# Reading a minibinder interface on a CDGSH iron-binding domain

A cysteine from the motif that gives the family its name sits in a loop on our target, an iron-binding zinc finger CDGSH type domain-containing protein. Around it, loops, strands and a short helix form the site for a 79-residue minibinder.

Target sequence: MSKTKLTINKNGSIKIEGDFEITDSQGQVYGLEGRTALGLCRCGLSANKPFCDGSHRNGFEHEPAAFDLPPMKTK

Starting binder: PSLRDIMVEVAREYERTEGRKSALELLKERGIKPDFKNTVIIDSRMKAMFIDEDVEDGKLSVSQAVDRLEDIVRELEQQ

Here is the predicted structure of the unmutated complex.
Amino acid sequence: MSKTKLTINKNGSIKIEGDFEITDSQGQVYGLEGRTALGLCRCGLSANKPFCDGSHRNGFEHEPAAFDLPPMKTK
Amino acid sequence: PSLRDIMVEVAREYERTEGRKSALELLKERGIKPDFKNTVIIDSRMKAMFIDEDVEDGKLSVSQAVDRLEDIVRELEQQ
Repeated sequence: MSKTKLTINKNGSIKIEGDFEITDSQGQVYGLEGRTALGLCRCGLSANKPFCDGSHRNGFEHEPAAFDLPPMKTK
Repeated sequence: PSLRDIMVEVAREYERTEGRKSALELLKERGIKPDFKNTVIIDSRMKAMFIDEDVEDGKLSVSQAVDRLEDIVRELEQQ
């Protein structure tokens, strides 16, 4: 199985690639019809949420740079 | 005109203008807008969107983006 990768695009979507399942808040699965790469909305403007429809190009701005979250408490 | 023919025009204009307008913008100008009941439009627009995002992120040159747009054309030819 391929690992699931999420990429946060500058001014754009979250690209999800690999082996994954997407469910709504009630646990119902979105039908992906064999797609292994999709764009997810992070701008809030898509007419087809959760999937990106390109609406982020209407002025959504974010320049992502990875950082570390604080450590979890373990053990 | 077919989506394949429109995509050929998009690739050519994208190359001619060196990516001044995004592939999605060029598709929209030629009447290809989001259509969530049409699988070919969904997939072609999604692939064009990924190309546009990769160019904006500096991951693709314009020449590489044109190659990727032409890949979409070839996929459409293989209906």

Each design makes one replacement in the current lead, the best binder so far. All structures and binding effects are computed estimates that only experiments could confirm.

## 1. D43Y

Problem: D43, on binder helix 3, forms a salt bridge with target R35. Is the D43Y variant a stronger binder than the start?

Solution: No, it is predicted to be far weaker. No reliable complex emerges, possibly because neutral tyrosine cannot preserve the charge pair.

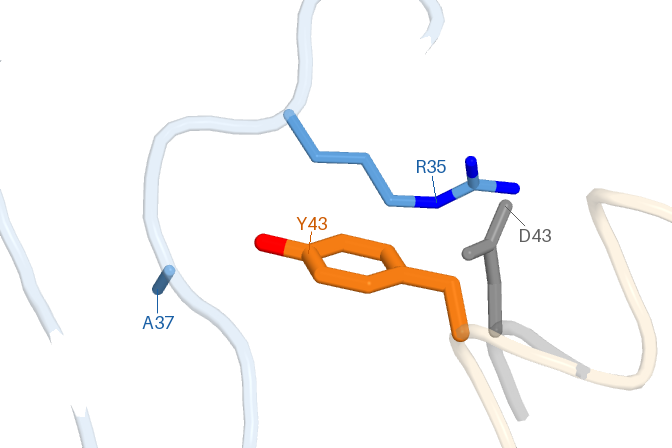
D43Y beside target R35 and A37, with the old side chain gray, the new one orange and target residues blue. Only one of the repeated predictions is pictured each time, with dashes for its possible hydrogen bonds; the text follows the consensus of the predictions, so the two can differ.

## 2. E56R

Problem: E56, on helix 3, hydrogen-bonds to target N11 and pairs with target R57. Can E56R out-bind the current lead?

Solution: No, it falls far short in the prediction. Its placement is uncertain; reversing the charge probably turns attraction to R57 into repulsion.

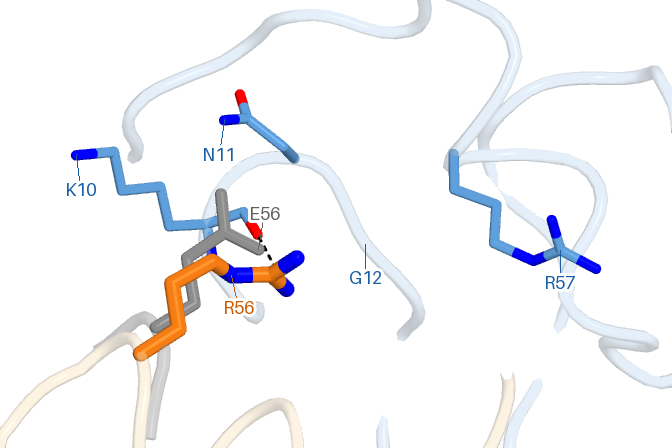
E56R with target K10, N11, G12 and R57.

## 3. M46L

Problem: M46, on helix 3, rests against target L38. Will M46L let the binder engage more strongly?

Solution: No, modelled binding weakens. The binder finds no dependable position, and branched leucine may fit less well than flexible methionine.

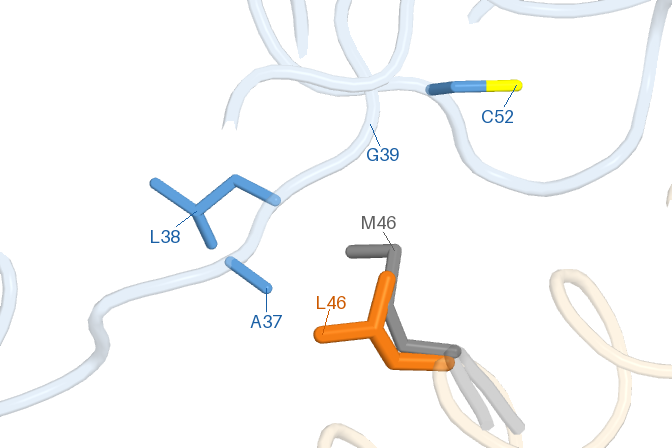
M46L near target L38 and C52.

## 4. E25D

Problem: E25, on helix 2, has no lasting target contact. Is E25D a stronger binder?

Solution: Yes, it is predicted to be stronger and becomes the current lead. D25 lies against target R57 and forms a salt bridge with it. The shorter side chain probably positions the same charge better.

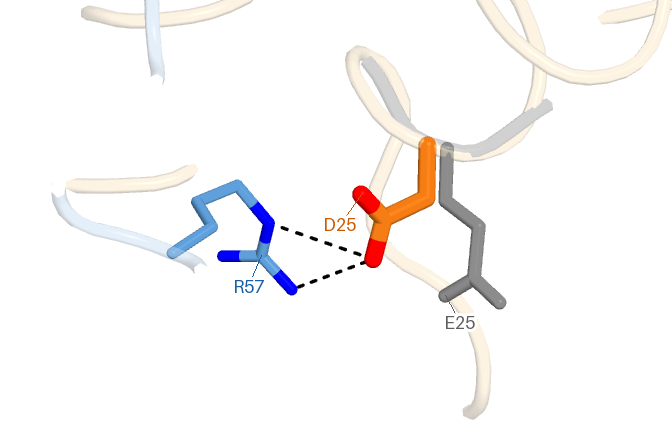
E25D beside target R57.

## 5. R45K

Problem: R45, on helix 3, hydrogen-bonds to the backbone of target D53. Can R45K out-bind the current lead?

Solution: No, its computed binding falls far short. The pose is unresolved. Lysine keeps the charge, so arginine's reach or bonding geometry may be what matters.

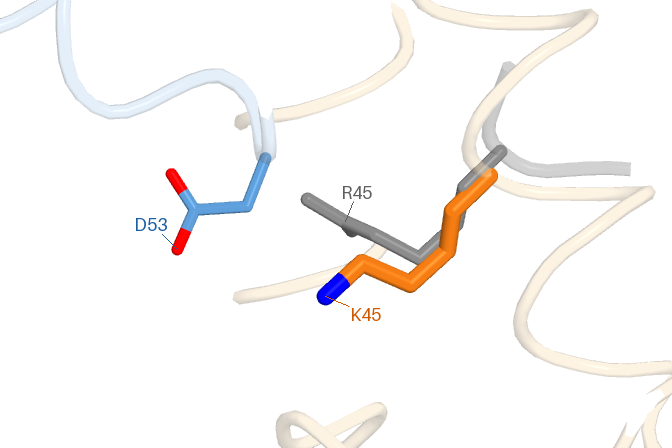
R45K beside target D53.

## 6. M46T

Problem: M46 touches target L38. Will the smaller, polar replacement M46T strengthen engagement?

Solution: No, predicted binding is much weaker. T46 makes no stable contact, and binder D25, F36 and E56 lose packing, despite new contacts from binder F36 and T39. As with leucine, methionine's length may be missed.

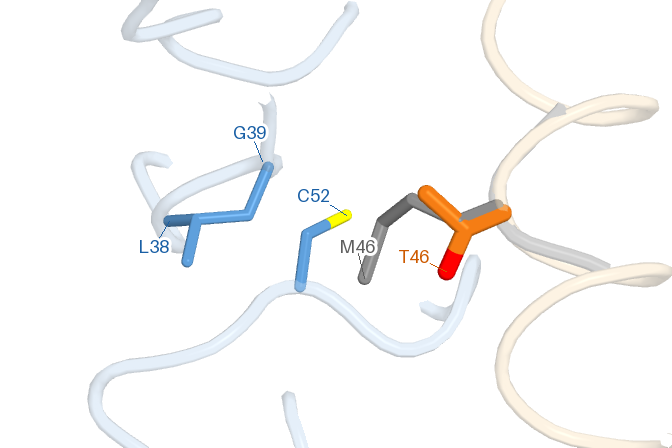
M46T with target L38, G39 and C52.

## 7. F50Y

Problem: F50, on helix 3, lies across target strand residues K15, A37, L38 and G39. Is F50Y a stronger binder?

Solution: No, it is modelled as far weaker. No convincing pose results, perhaps because the added hydroxyl is costly to bury.

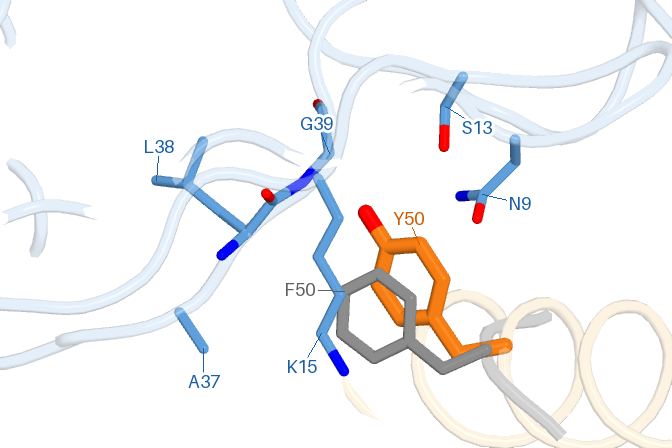
F50Y with target K15, A37, L38 and G39.

## 8. K28D

Problem: K28, on helix 2, makes no consistent target contact. Can K28D out-bind the current lead?

Solution: Yes, it is predicted to, and K28D is kept. D28 forms a salt bridge with target R57. That attraction apparently outweighs the costs: binder S22 loses a hydrogen bond to R57, binder D25 loses its packing there, and the binder's positive R45 now sits near it.

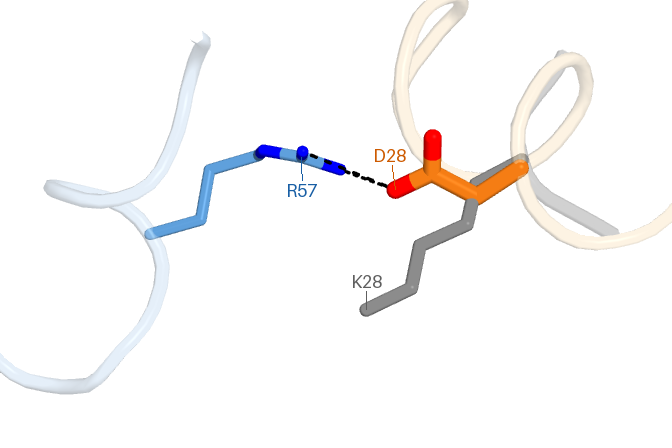
K28D beside target R57.

## 9. F50V

Problem: F50 covers target K15 and A37 through G39. Will F50V let the binder hold on more strongly?

Solution: No, far less strongly, by the prediction. The binding arrangement is uncertain; valine is probably too small to span this patch.

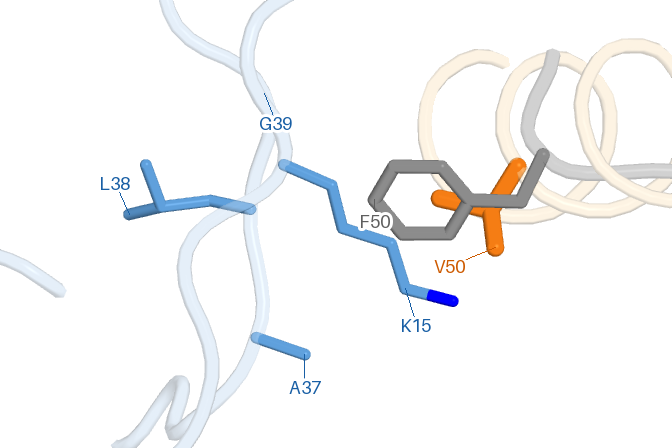
F50V facing target K15, A37, L38 and G39.

## 10. L24F

Problem: L24, on helix 2, leans on target R57. Is L24F a stronger binder?

Solution: No, it is computed to be much weaker. It has no trustworthy pose, and the larger ring may crowd this corner.

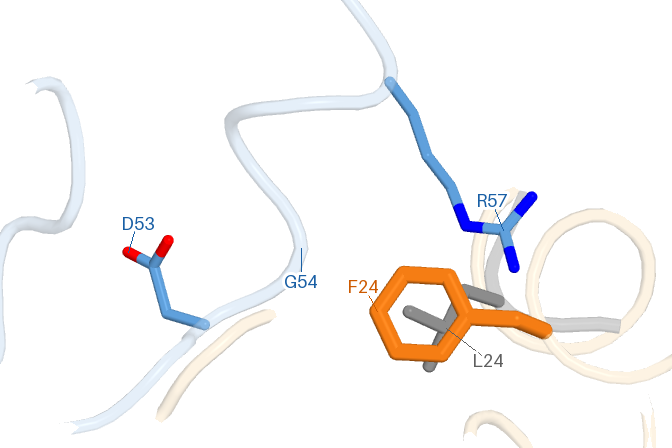
L24F near target D53, G54 and R57.

## 11. F36T

Problem: F36, in a binder loop, nestles against target N48, F51 and D53. Can F36T out-bind the current lead?

Solution: No, modelled binding falls far short. T36 reaches only N48. A new hydrogen bond from binder T39 to target R35 seems a poor trade for the ring's broad packing.

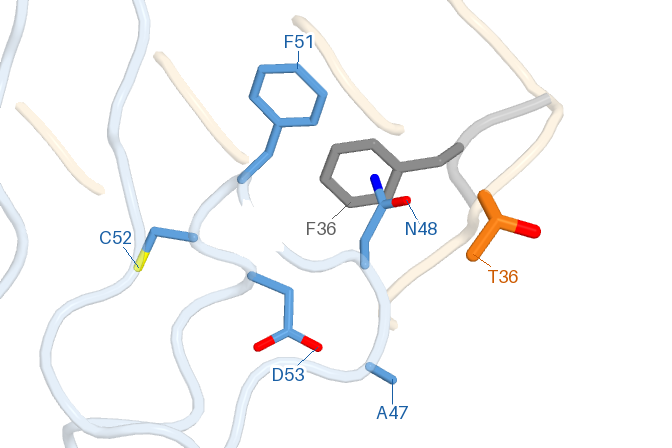
F36T with target N48, F51 and D53.

## 12. E53Q

Problem: Binder E53, on helix 3, touches and hydrogen-bonds to target N9 and S13, including the S13 backbone. Will E53Q tighten engagement?

Solution: No, predicted binding is weaker. Q53 keeps the side-chain bonds but loses the backbone bond and packing at S13, while binder F50 and E56 lose some packing too. This network probably prefers a carboxylate, whose oxygens both accept hydrogen bonds.

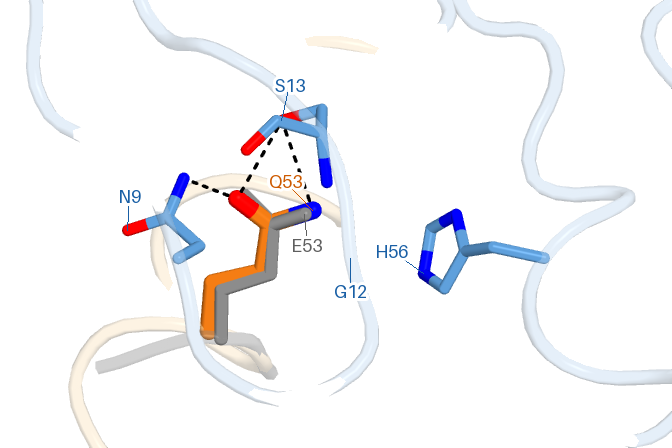
E53Q with target N9, G12, S13 and H56.

## 13. R74E

Problem: R74, on helix 4, has no regular partner on the target. Is R74E a stronger binder?

Solution: No, it is predicted to be about equivalent, so the current lead stays. E74 also lacks a partner, and is probably too distant for its charge to matter.

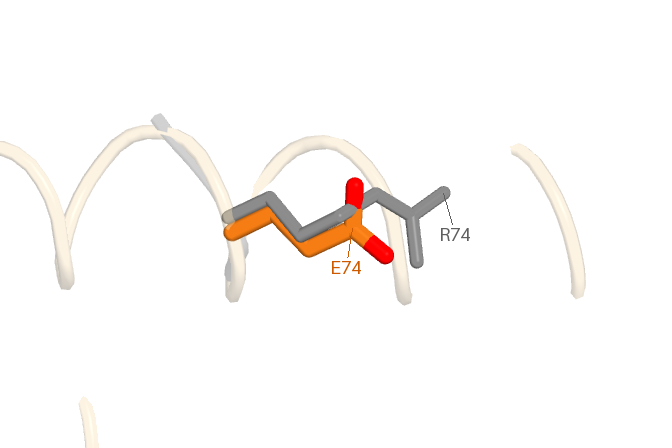
R74E, with no target residue near enough to draw.

## 14. L24E

Problem: L24 sits against target R57. Can the acidic L24E variant out-bind the current lead?

Solution: No, computed binding falls far short. E24 keeps the packing and adds a salt bridge to R57, but binder R45 loses its bond to the target D53 backbone. That loss, or partly burying a charge, may outweigh the new pair.

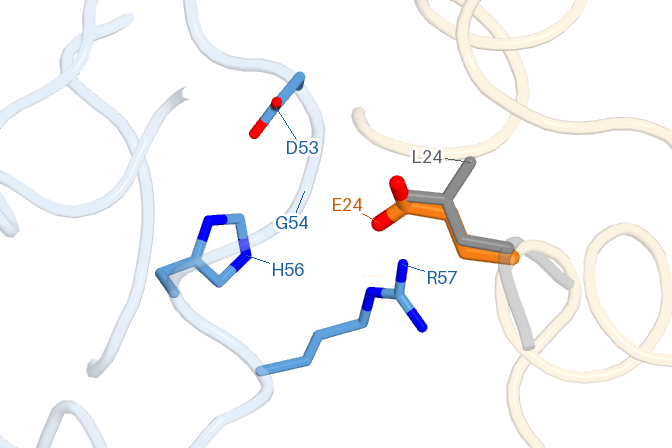
L24E with target D53, G54, H56 and R57.

## 15. R45N

Problem: R45 bonds to the target D53 backbone but lies near the like charge of target R57. Will R45N let the binder engage more strongly?

Solution: No, it is expected to engage less strongly. N45 has no persistent contact, and binder D28 loses its salt bridge to R57. Arginine's reach again seems useful, though the contacts do not explain why lysine's drop is larger.

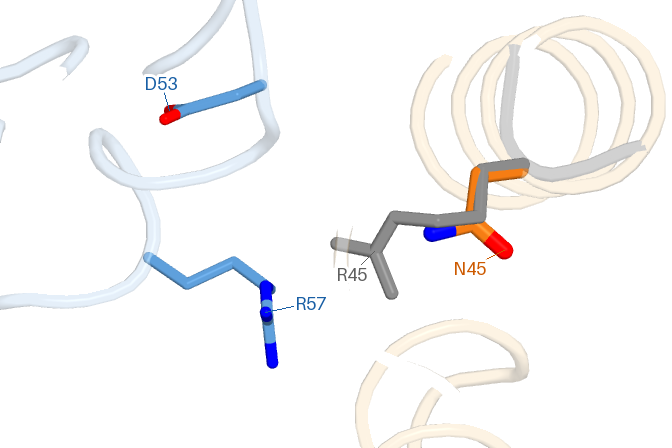
R45N near target D53 and R57.

## 16. D28W

Problem: D28 forms a salt bridge with target R57. Is D28W a stronger binder?

Solution: No, it is predicted to be far weaker. W28 presses against R57 and binder T39 bonds to target R35, but these apparently cannot replace the charge pair.

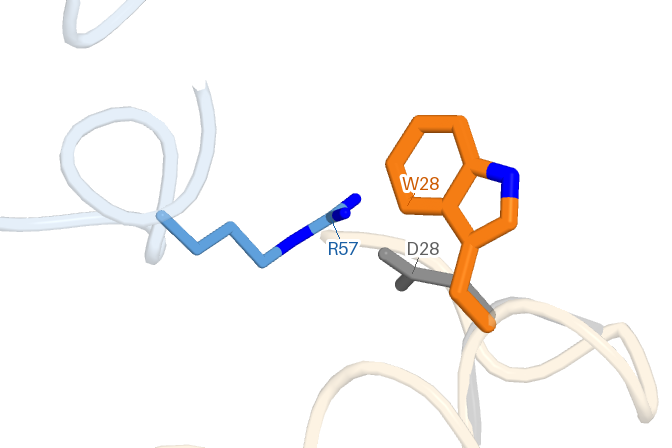
D28W beside target R57.

## 17. P34H

Problem: P34, in a binder loop, touches target D53. Can P34H out-bind the current lead?

Solution: No, it falls far short in the model. H34 still touches D53 and adds packing and a hydrogen bond with target N48, while binder T39 bonds to target R35. However, binder F36 loses contact with target F51 and D53, suggesting that proline holds the loop in shape.

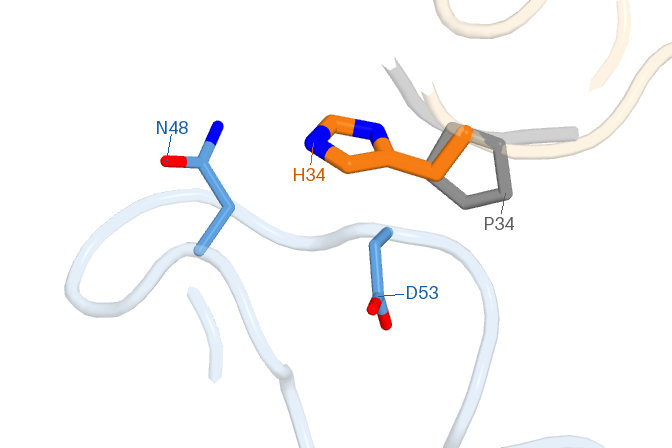
P34H with target N48 and D53.

## 18. F50I

Problem: F50 spans target K15, A37, L38 and G39. Will F50I give a stronger grip?

Solution: No, the predicted grip is much weaker. No clear pose emerges. Taken with valine and tyrosine, this suggests a need for a flat ring without a polar tip.

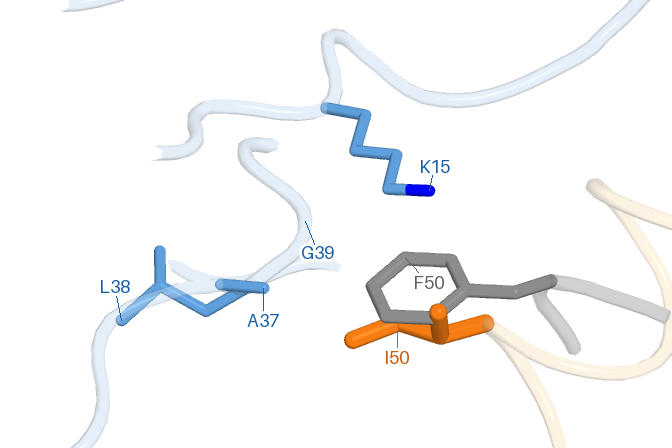
F50I facing target K15, A37, L38 and G39.

## 19. K59R

Problem: K59, in a binder loop, only grazes target T7. Is K59R a stronger binder?

Solution: Yes, it is modelled as stronger and becomes the current lead. R59 hydrogen-bonds to target N9, probably helped by arginine's longer reach and forked tip.

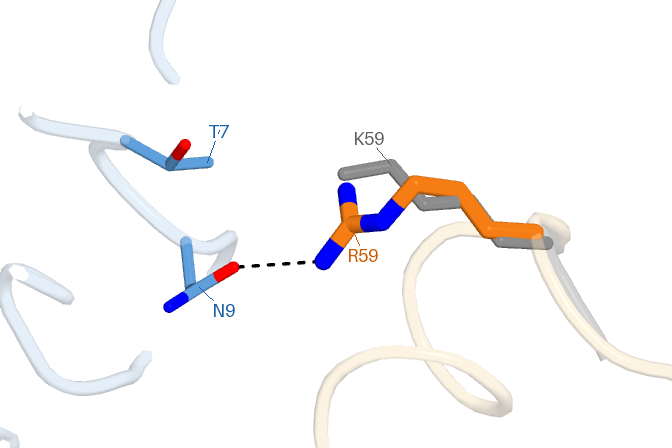
K59R with target T7 and N9.

## What this target wants

The best design in the series combines E25D, K28D and K59R. It is predicted to bind far better than the start, with a confidently modelled interface.

Final binder: PSLRDIMVEVAREYERTEGRKSALDLLDERGIKPDFKNTVIIDSRMKAMFIDEDVEDGRLSVSQAVDRLEDIVRELEQQ

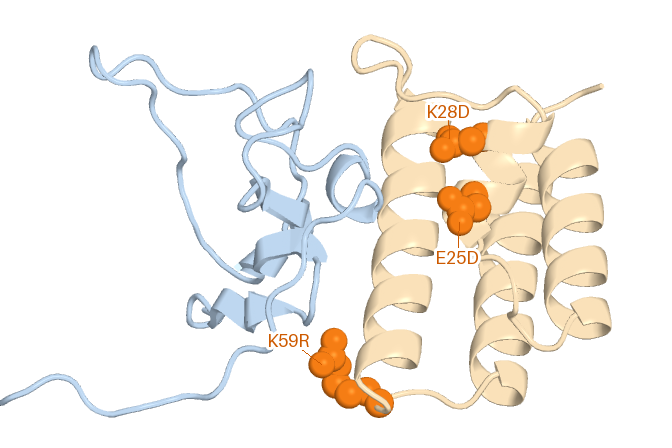
The final complex, with the target pale blue, the binder pale orange and the side chains from E25D, K28D and K59R as orange spheres.

The predictions favor an interface built on binder helix 3. F50 lays a nonpolar ring across the target's strands, acidic D43, E53 and E56 meet target R35, N9/S13 and N11 respectively, and R45 reaches the target D53 backbone. Methionine is preferred at binder position 46, although it shows no steady contact in the final complex. Binder M49 touches target C52 and H56, and binder D57 bonds to the target K10 backbone, but neither is varied here.

Around that helix, the predictions favor aspartates at binder positions 25 and 28 to pair with target R57, with leucine at 24 alongside. In the binder's loops, they favor P34 and F36 for packing, and R59 for a hydrogen bond to target N9.

They argue against removing or reversing the interface acids' charges, shrinking the aromatic rings, and adding bulk or charge at binder position 24. A new salt bridge or hydrogen bond should always be weighed against the neighboring contacts it displaces.